# Tuning an antibody against a Streptomyces LprI domain

An arginine near the end of a helix is the landmark of this binding site, surrounded by alanines, leucines and acidic side chains. It belongs to our target, a Streptomyces protein containing a lysozyme inhibitor LprI N-terminal domain, and the sequence here may be just one domain of that protein. The binder is an antibody Fv. The structures and binding effects described below all come from computation, not measurement.

Target sequence: MTEQEPVLAGMGTASWSAEDGVAYEVALEGINHVVGAYSGLIAQARKAGDSARVDELLAEQSAWSAKRGSLGPEDRAGVDALTAESAQALERLRSTP

Starting design: VH: QVQLQESGAEVMKPGASVKISCKATGYTSTINIFEWVKQRPGHGLEWIGEINMDSGKIYYNEKFKGKATFTADTSSNTAYMQLSSLTSEDSAVYYCARETLINIYWGQGTTLTVSS VL: DIELTQSPATLSVTPGDSVSLSCRASQSISAALHWYQQKSHESPRLLIKYAVLSESGIPSRFSGSGSGTDFTLSINSVETEDFGMYFCQQRKSKPYTFGGGTKLEIK

Numbering runs sequentially along each chain. The landmark, target Arg92, starts out in salt bridges with heavy-chain Glu50 and Glu99. The heavy chain also reaches the target's Leu57, Glu60 and tail, while the light chain lies along the target from Ala77 to Glu85. Each variant makes one edit to the baseline, meaning the best design so far.

1. The heavy-chain Ser55→Ile variant has a lower predicted affinity than the baseline. In CDR-H2, the serine rests against Pro97 at the target's tip. With isoleucine there is no reliable model of the complex, so new contacts are unknown. A bulky, branched side chain may be awkward in this turn. Serine stays.

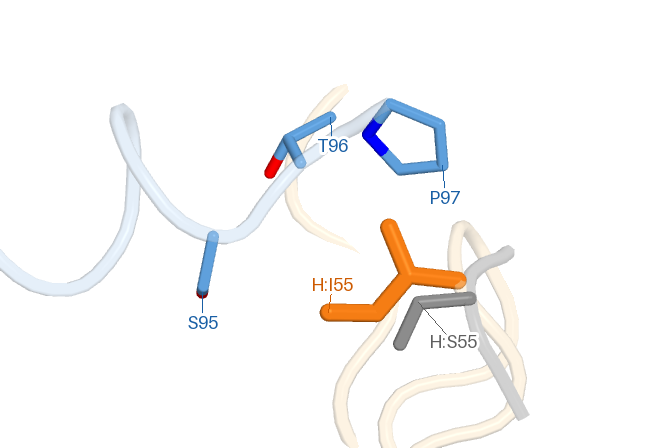
Heavy-chain Ser55→Ile, overlaid on the baseline pose near target Ser95, Thr96 and Pro97, with the old side chain gray, the new one orange and target residues blue. Only one of the repeated predictions is pictured each time, with dashes for its possible hydrogen bonds; the discussion ignores those that don't recur across predictions.

2. If you make heavy-chain Leu101→Met, predicted binding stays about where it was. This CDR-H3 leucine sits against target Ala89, Arg92 and Leu93, whereas the more flexible methionine lies against target Trp64. An unfavorable approach between light-chain Lys94 and target Arg92 also disappears. The variant seems to trade one nonpolar contact patch for another, and the baseline keeps leucine.

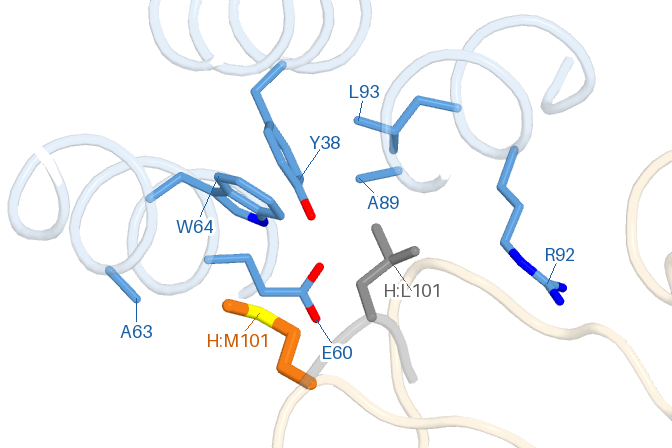
Heavy-chain Leu101→Met with target residues including Trp64, Ala89, Arg92 and Leu93.

3. With light-chain Tyr50→Gly, the modelled complex seems more loosely bound. The CDR-L2 tyrosine covers target Ala81, Ala84 and Glu85, where the small alanines leave room for a ring to lie against the helix. The glycine variant cannot be placed with confidence, plausibly because that broad contact is gone. Tyrosine stays.

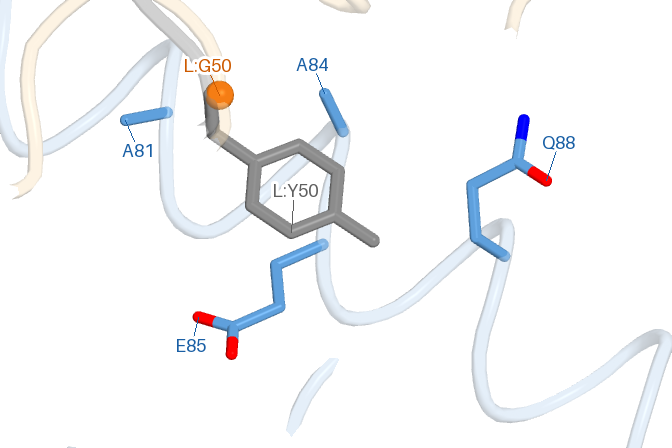
Light-chain Tyr50→Gly, overlaid on the baseline pose beside target Ala81, Ala84, Glu85 and Gln88.

4. Under light-chain Arg91→Phe, predicted binding is impaired. This CDR-L3 arginine sits close to target Arg92, so the edit removes one of two neighboring positive charges. Yet the phenylalanine variant has no dependable binding pose, and the known contacts do not explain the loss. The edit is dropped.

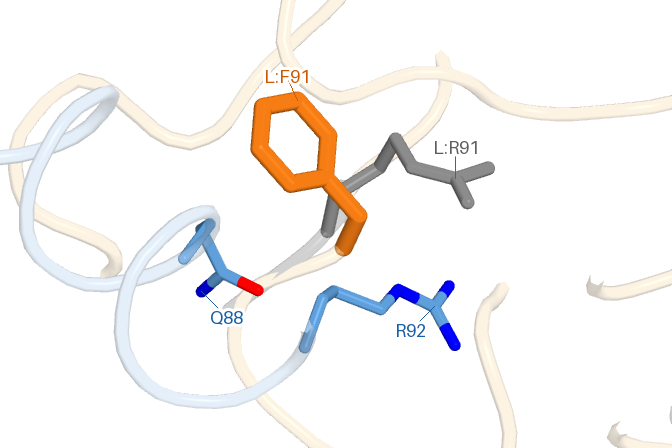
Light-chain Arg91→Phe, overlaid on the baseline pose near target Gln88 and Arg92.

5. The light-chain Arg91→Tyr variant also has a lower predicted affinity than the baseline. Tyrosine removes the same charge beside target Arg92 and offers a hydroxyl, but the pose is again uncertain. Perhaps neither ring fits, or the binder's arginine helps organize its own loops. It stays, despite the like charge next door.

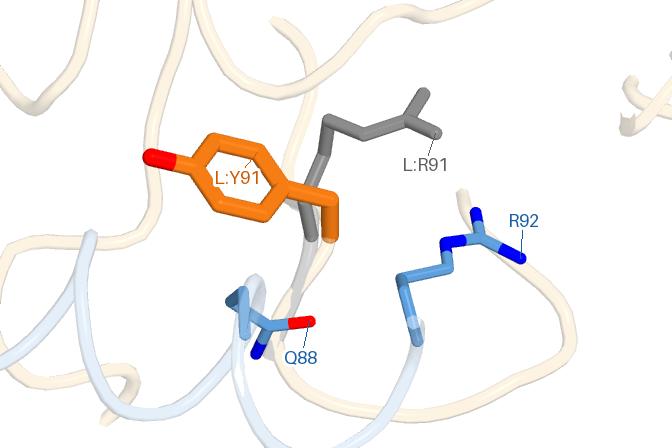
Light-chain Arg91→Tyr, overlaid on the baseline pose near target Gln88 and Arg92.

6. Make light-chain Leu53→Gln, and predicted binding goes up. Leucine in this CDR-L2 position touches only target Ala81. Glutamine keeps that contact and adds a hydrogen bond to target Glu85. It seems well suited to a spot where a small nonpolar patch meets an acid, since its stem can pack while its amide donates a bond. This variant becomes the baseline.

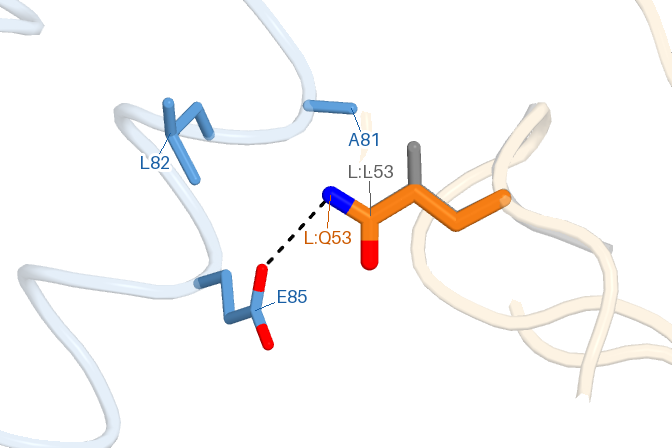
Light-chain Leu53→Gln beside target Ala81, Leu82 and Glu85.

7. With heavy-chain Asp54→Asn, the modelled complex seems much more tightly bound. The CDR-H2 aspartate rests on target Pro97, while asparagine only grazes Thr96 and Pro97. Other contacts shift too: heavy-chain Thr30 gains a hydrogen bond to target Arg53, and heavy-chain Ile31 settles against target Ala89 and Leu93 as heavy-chain Leu101 leaves them. Removing a negative charge near the end of an acidic target may let the heavy chain seat better. The edit joins light-chain Gln53 in the baseline.

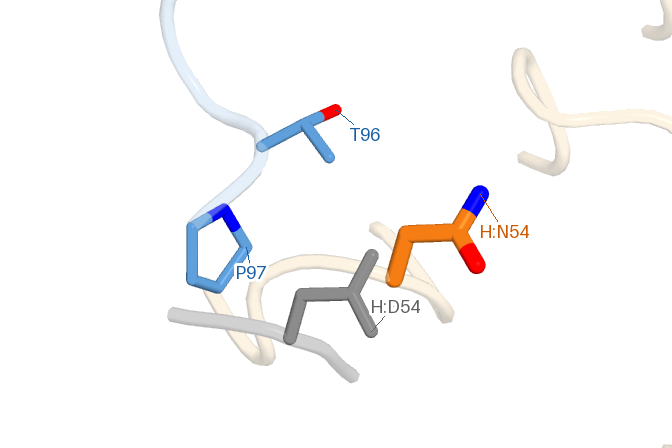
Heavy-chain Asp54→Asn beside target Thr96 and Pro97.

8. Predicted binding is weakened under light-chain Gln53→Leu, which restores the original residue. Leucine still touches target Ala81, but the hydrogen bond to target Glu85 is lost. Seeing the same preference in both directions, with different residues at heavy-chain position 54, strengthens the case that this bond matters. Glutamine stays.

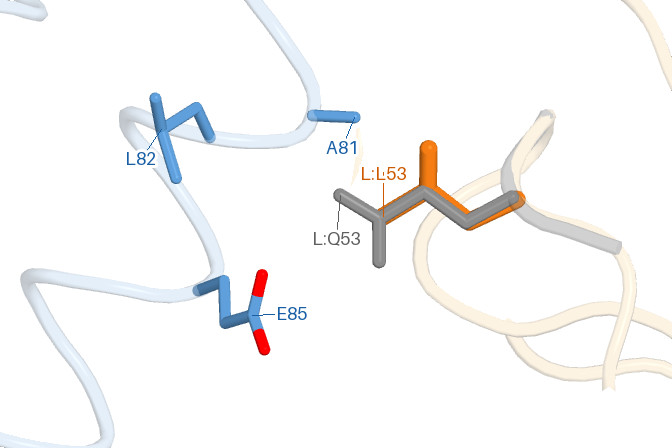
Light-chain Gln53→Leu beside target Ala81, Leu82 and Glu85.

9. The heavy-chain Ser55→Gly variant has about the same predicted affinity as the baseline. By now the serine leans on target Ser95, and glycine makes only a glancing contact with target Pro97. Together with the earlier isoleucine result, this suggests that being small matters more here than any particular contact. The baseline retains serine.

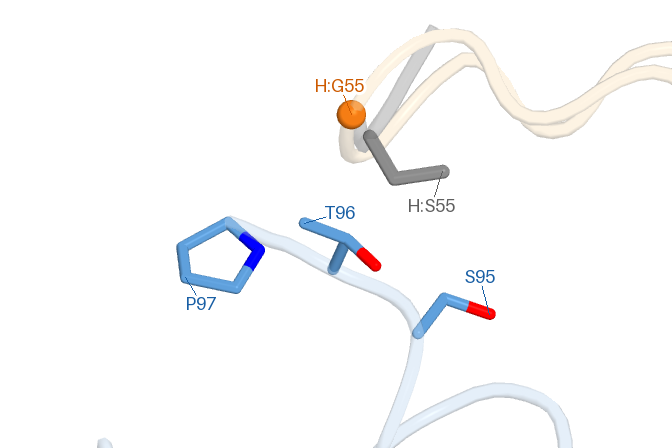
Heavy-chain Ser55→Gly near target Ser95, Thr96 and Pro97.

10. If you make heavy-chain Ile31→Glu, predicted binding drops sharply. This CDR-H1 isoleucine nestles against target Ala89, Arg92 and Leu93. The glutamate variant yields no trustworthy pose. Although an acid could in principle pair with the target's arginine, pressing it against alanine and leucine would strip away its water with little in return, which is a likely reason for the loss. Isoleucine stays.

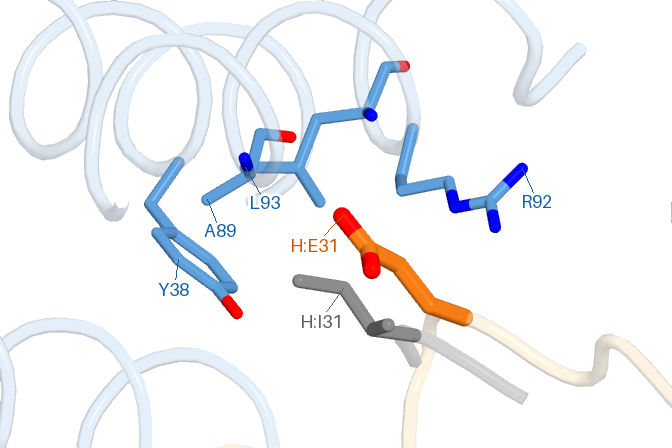
Heavy-chain Ile31→Glu, overlaid on the baseline pose among target Tyr38, Ala89, Arg92 and Leu93.

11. With light-chain Tyr50→Lys, the modelled complex seems far more loosely bound. In the current baseline, the tyrosine covers target Ala81, Ala84 and Glu85 and also hydrogen-bonds to target Gln88. Lysine offers a positive charge near that glutamate, but the variant's placement is unresolved. Like glycine, it lacks a flat ring, which appears to be what this stretch of helix favors. Tyrosine is kept.

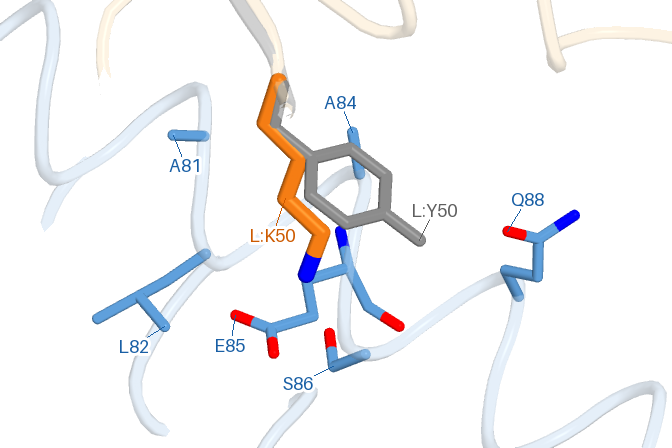
Light-chain Tyr50→Lys, overlaid on the baseline pose near target residues including Ala81, Ala84, Glu85 and Gln88.

12. Under heavy-chain Glu99→Tyr, predicted binding is severely impaired. The CDR-H3 glutamate forms a salt bridge with target Arg92, whereas tyrosine just brushes Gln88 and Arg92. Three other heavy-chain contacts go: Thr30 with target Arg53, Ile31 with target Ala89, and Ser55 with target Ser95. New ones, including heavy-chain Asn52 with target Ser95 and heavy-chain Leu101 with target Tyr38, apparently do not compensate. Glutamate stays.

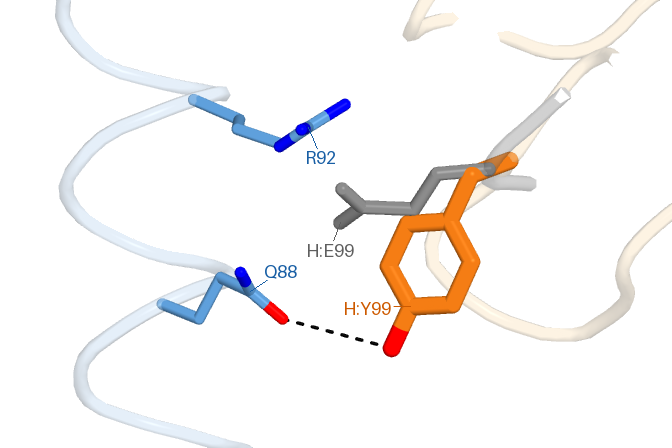
Heavy-chain Glu99→Tyr beside target Gln88 and Arg92.

13. The heavy-chain Glu99→Asp variant likewise has a far lower predicted affinity than the baseline. Aspartate keeps the salt bridge to target Arg92, so charge alone is not enough. The same three heavy-chain contacts vanish as with tyrosine, while others form, including a hydrogen bond from heavy-chain Tyr27 to target Glu60. Aspartate is one carbon shorter, and reaching the arginine may pull the binder out of position. Glutamate seems to supply both the charge and the spacing, and it remains.

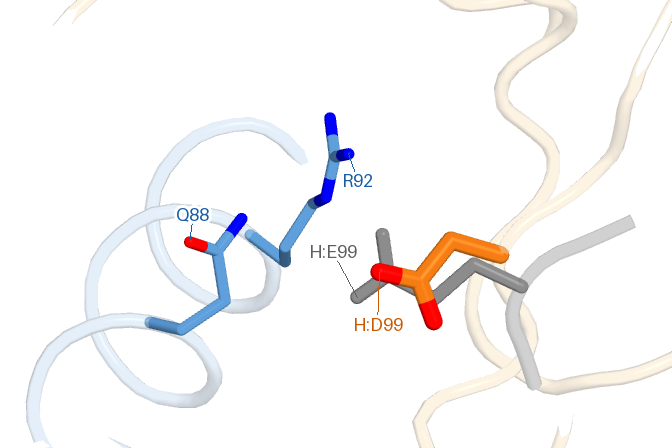
Heavy-chain Glu99→Asp beside target Gln88 and Arg92.

14. Make light-chain Tyr96→Phe, and predicted binding more or less stays put. The CDR-L3 tyrosine hydrogen-bonds to target Gln88. Phenylalanine lacks the hydroxyl and makes only slight contact with target Arg92. That bond seems to be worth little, perhaps because water can satisfy the glutamine about as well. The baseline keeps tyrosine.

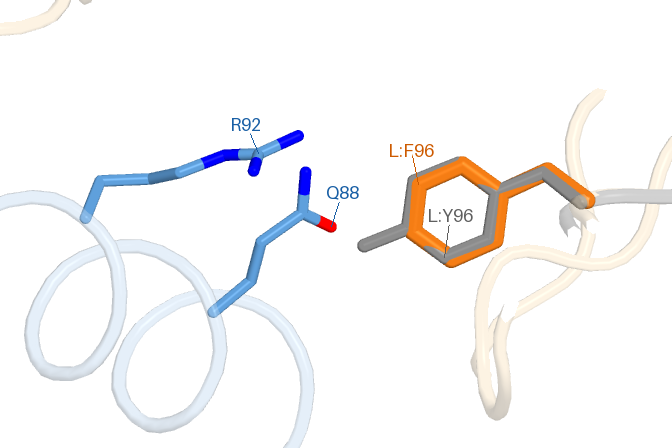
Light-chain Tyr96→Phe near target Gln88 and Arg92.

15. With heavy-chain Leu101→Met, now made on the updated baseline, the modelled complex seems more tightly bound. This time leucine already lies against target Glu60 and Trp64, and methionine keeps both partners. Heavy-chain Asn52 also gains a hydrogen bond to the backbone of target Arg92. The same edit was neutral in variant 2, so context evidently matters. With heavy-chain Ile31 covering target Ala89 and Leu93, methionine may be free to fit against the tryptophan without sacrificing another patch. The edit is carried forward.

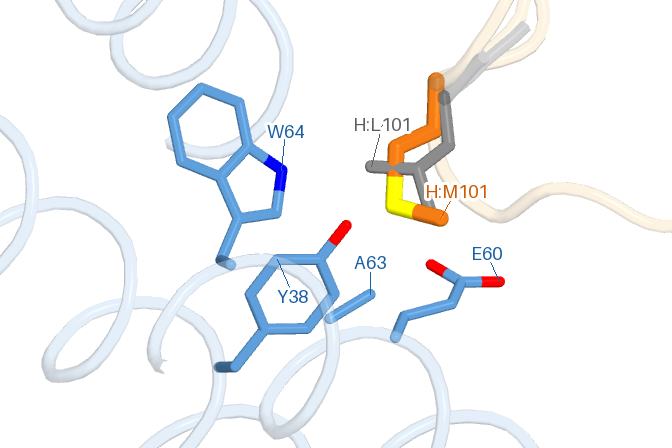
Heavy-chain Leu101→Met among target Tyr38, Glu60, Ala63 and Trp64.

16. Predicted binding is essentially preserved under light-chain Ser54→Lys. Neither side chain at this CDR-L2 position makes a lasting contact with the target. An added positive charge seems to do little without a partner in reach, even against an acidic protein. Serine stays.

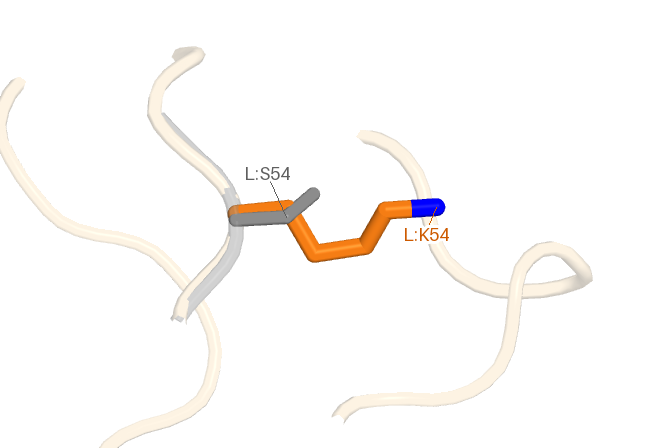
Light-chain Ser54→Lys, with no target residue close enough to be drawn.

The best design overall is variant 15, which carries heavy-chain Asp54→Asn and Leu101→Met along with light-chain Leu53→Gln. It is predicted to bind far better than the starting design, and its interface is modelled with confidence.

Final design: VH: QVQLQESGAEVMKPGASVKISCKATGYTSTINIFEWVKQRPGHGLEWIGEINMNSGKIYYNEKFKGKATFTADTSSNTAYMQLSSLTSEDSAVYYCARETMINIYWGQGTTLTVSS VL: DIELTQSPATLSVTPGDSVSLSCRASQSISAALHWYQQKSHESPRLLIKYAVQSESGIPSRFSGSGSGTDFTLSINSVETEDFGMYFCQQRKSKPYTFGGGTKLEIK

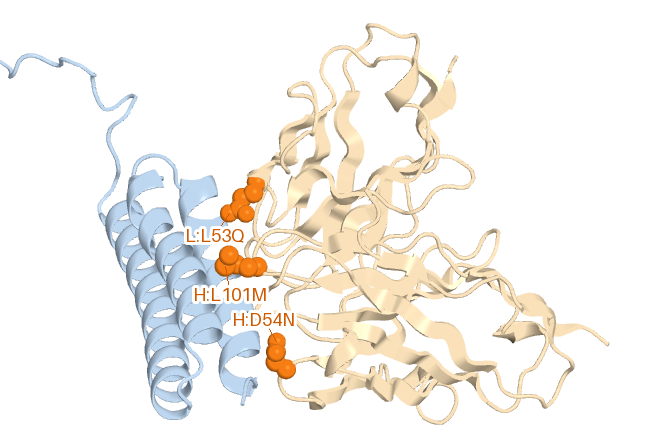
The whole final complex, with the target pale blue, the binder pale orange and side chains that differ from the start shown as orange spheres.

So what does this target want from a binder? The predictions favor an interface built around target Arg92, held by heavy-chain Glu50 and Glu99, with the full length of glutamate at position 99. Beside it, they favor nonpolar side chains: heavy-chain Ile31 on target Ala89 and Leu93, and heavy-chain Met101 against target Trp64 once the other edits are in place. Near the target's tail, they favor neutral asparagine at heavy-chain 54 and a small residue at 55. In the light chain, they favor the Tyr50 ring over the target's alanines and Gln53 bonding to target Glu85. Heavy-chain Thr30 also bonds to target Arg53 and Glu60 in the model, though no variant tests it.

The predictions argue against acids at heavy-chain 31 and 54, a bulky branched residue at heavy-chain 55, a shorter or aromatic replacement for heavy-chain Glu99, and loss of the light-chain Tyr50 ring. They also discourage swapping light-chain Arg91 for an aromatic residue, however unpromising its charge looks beside the target's arginine.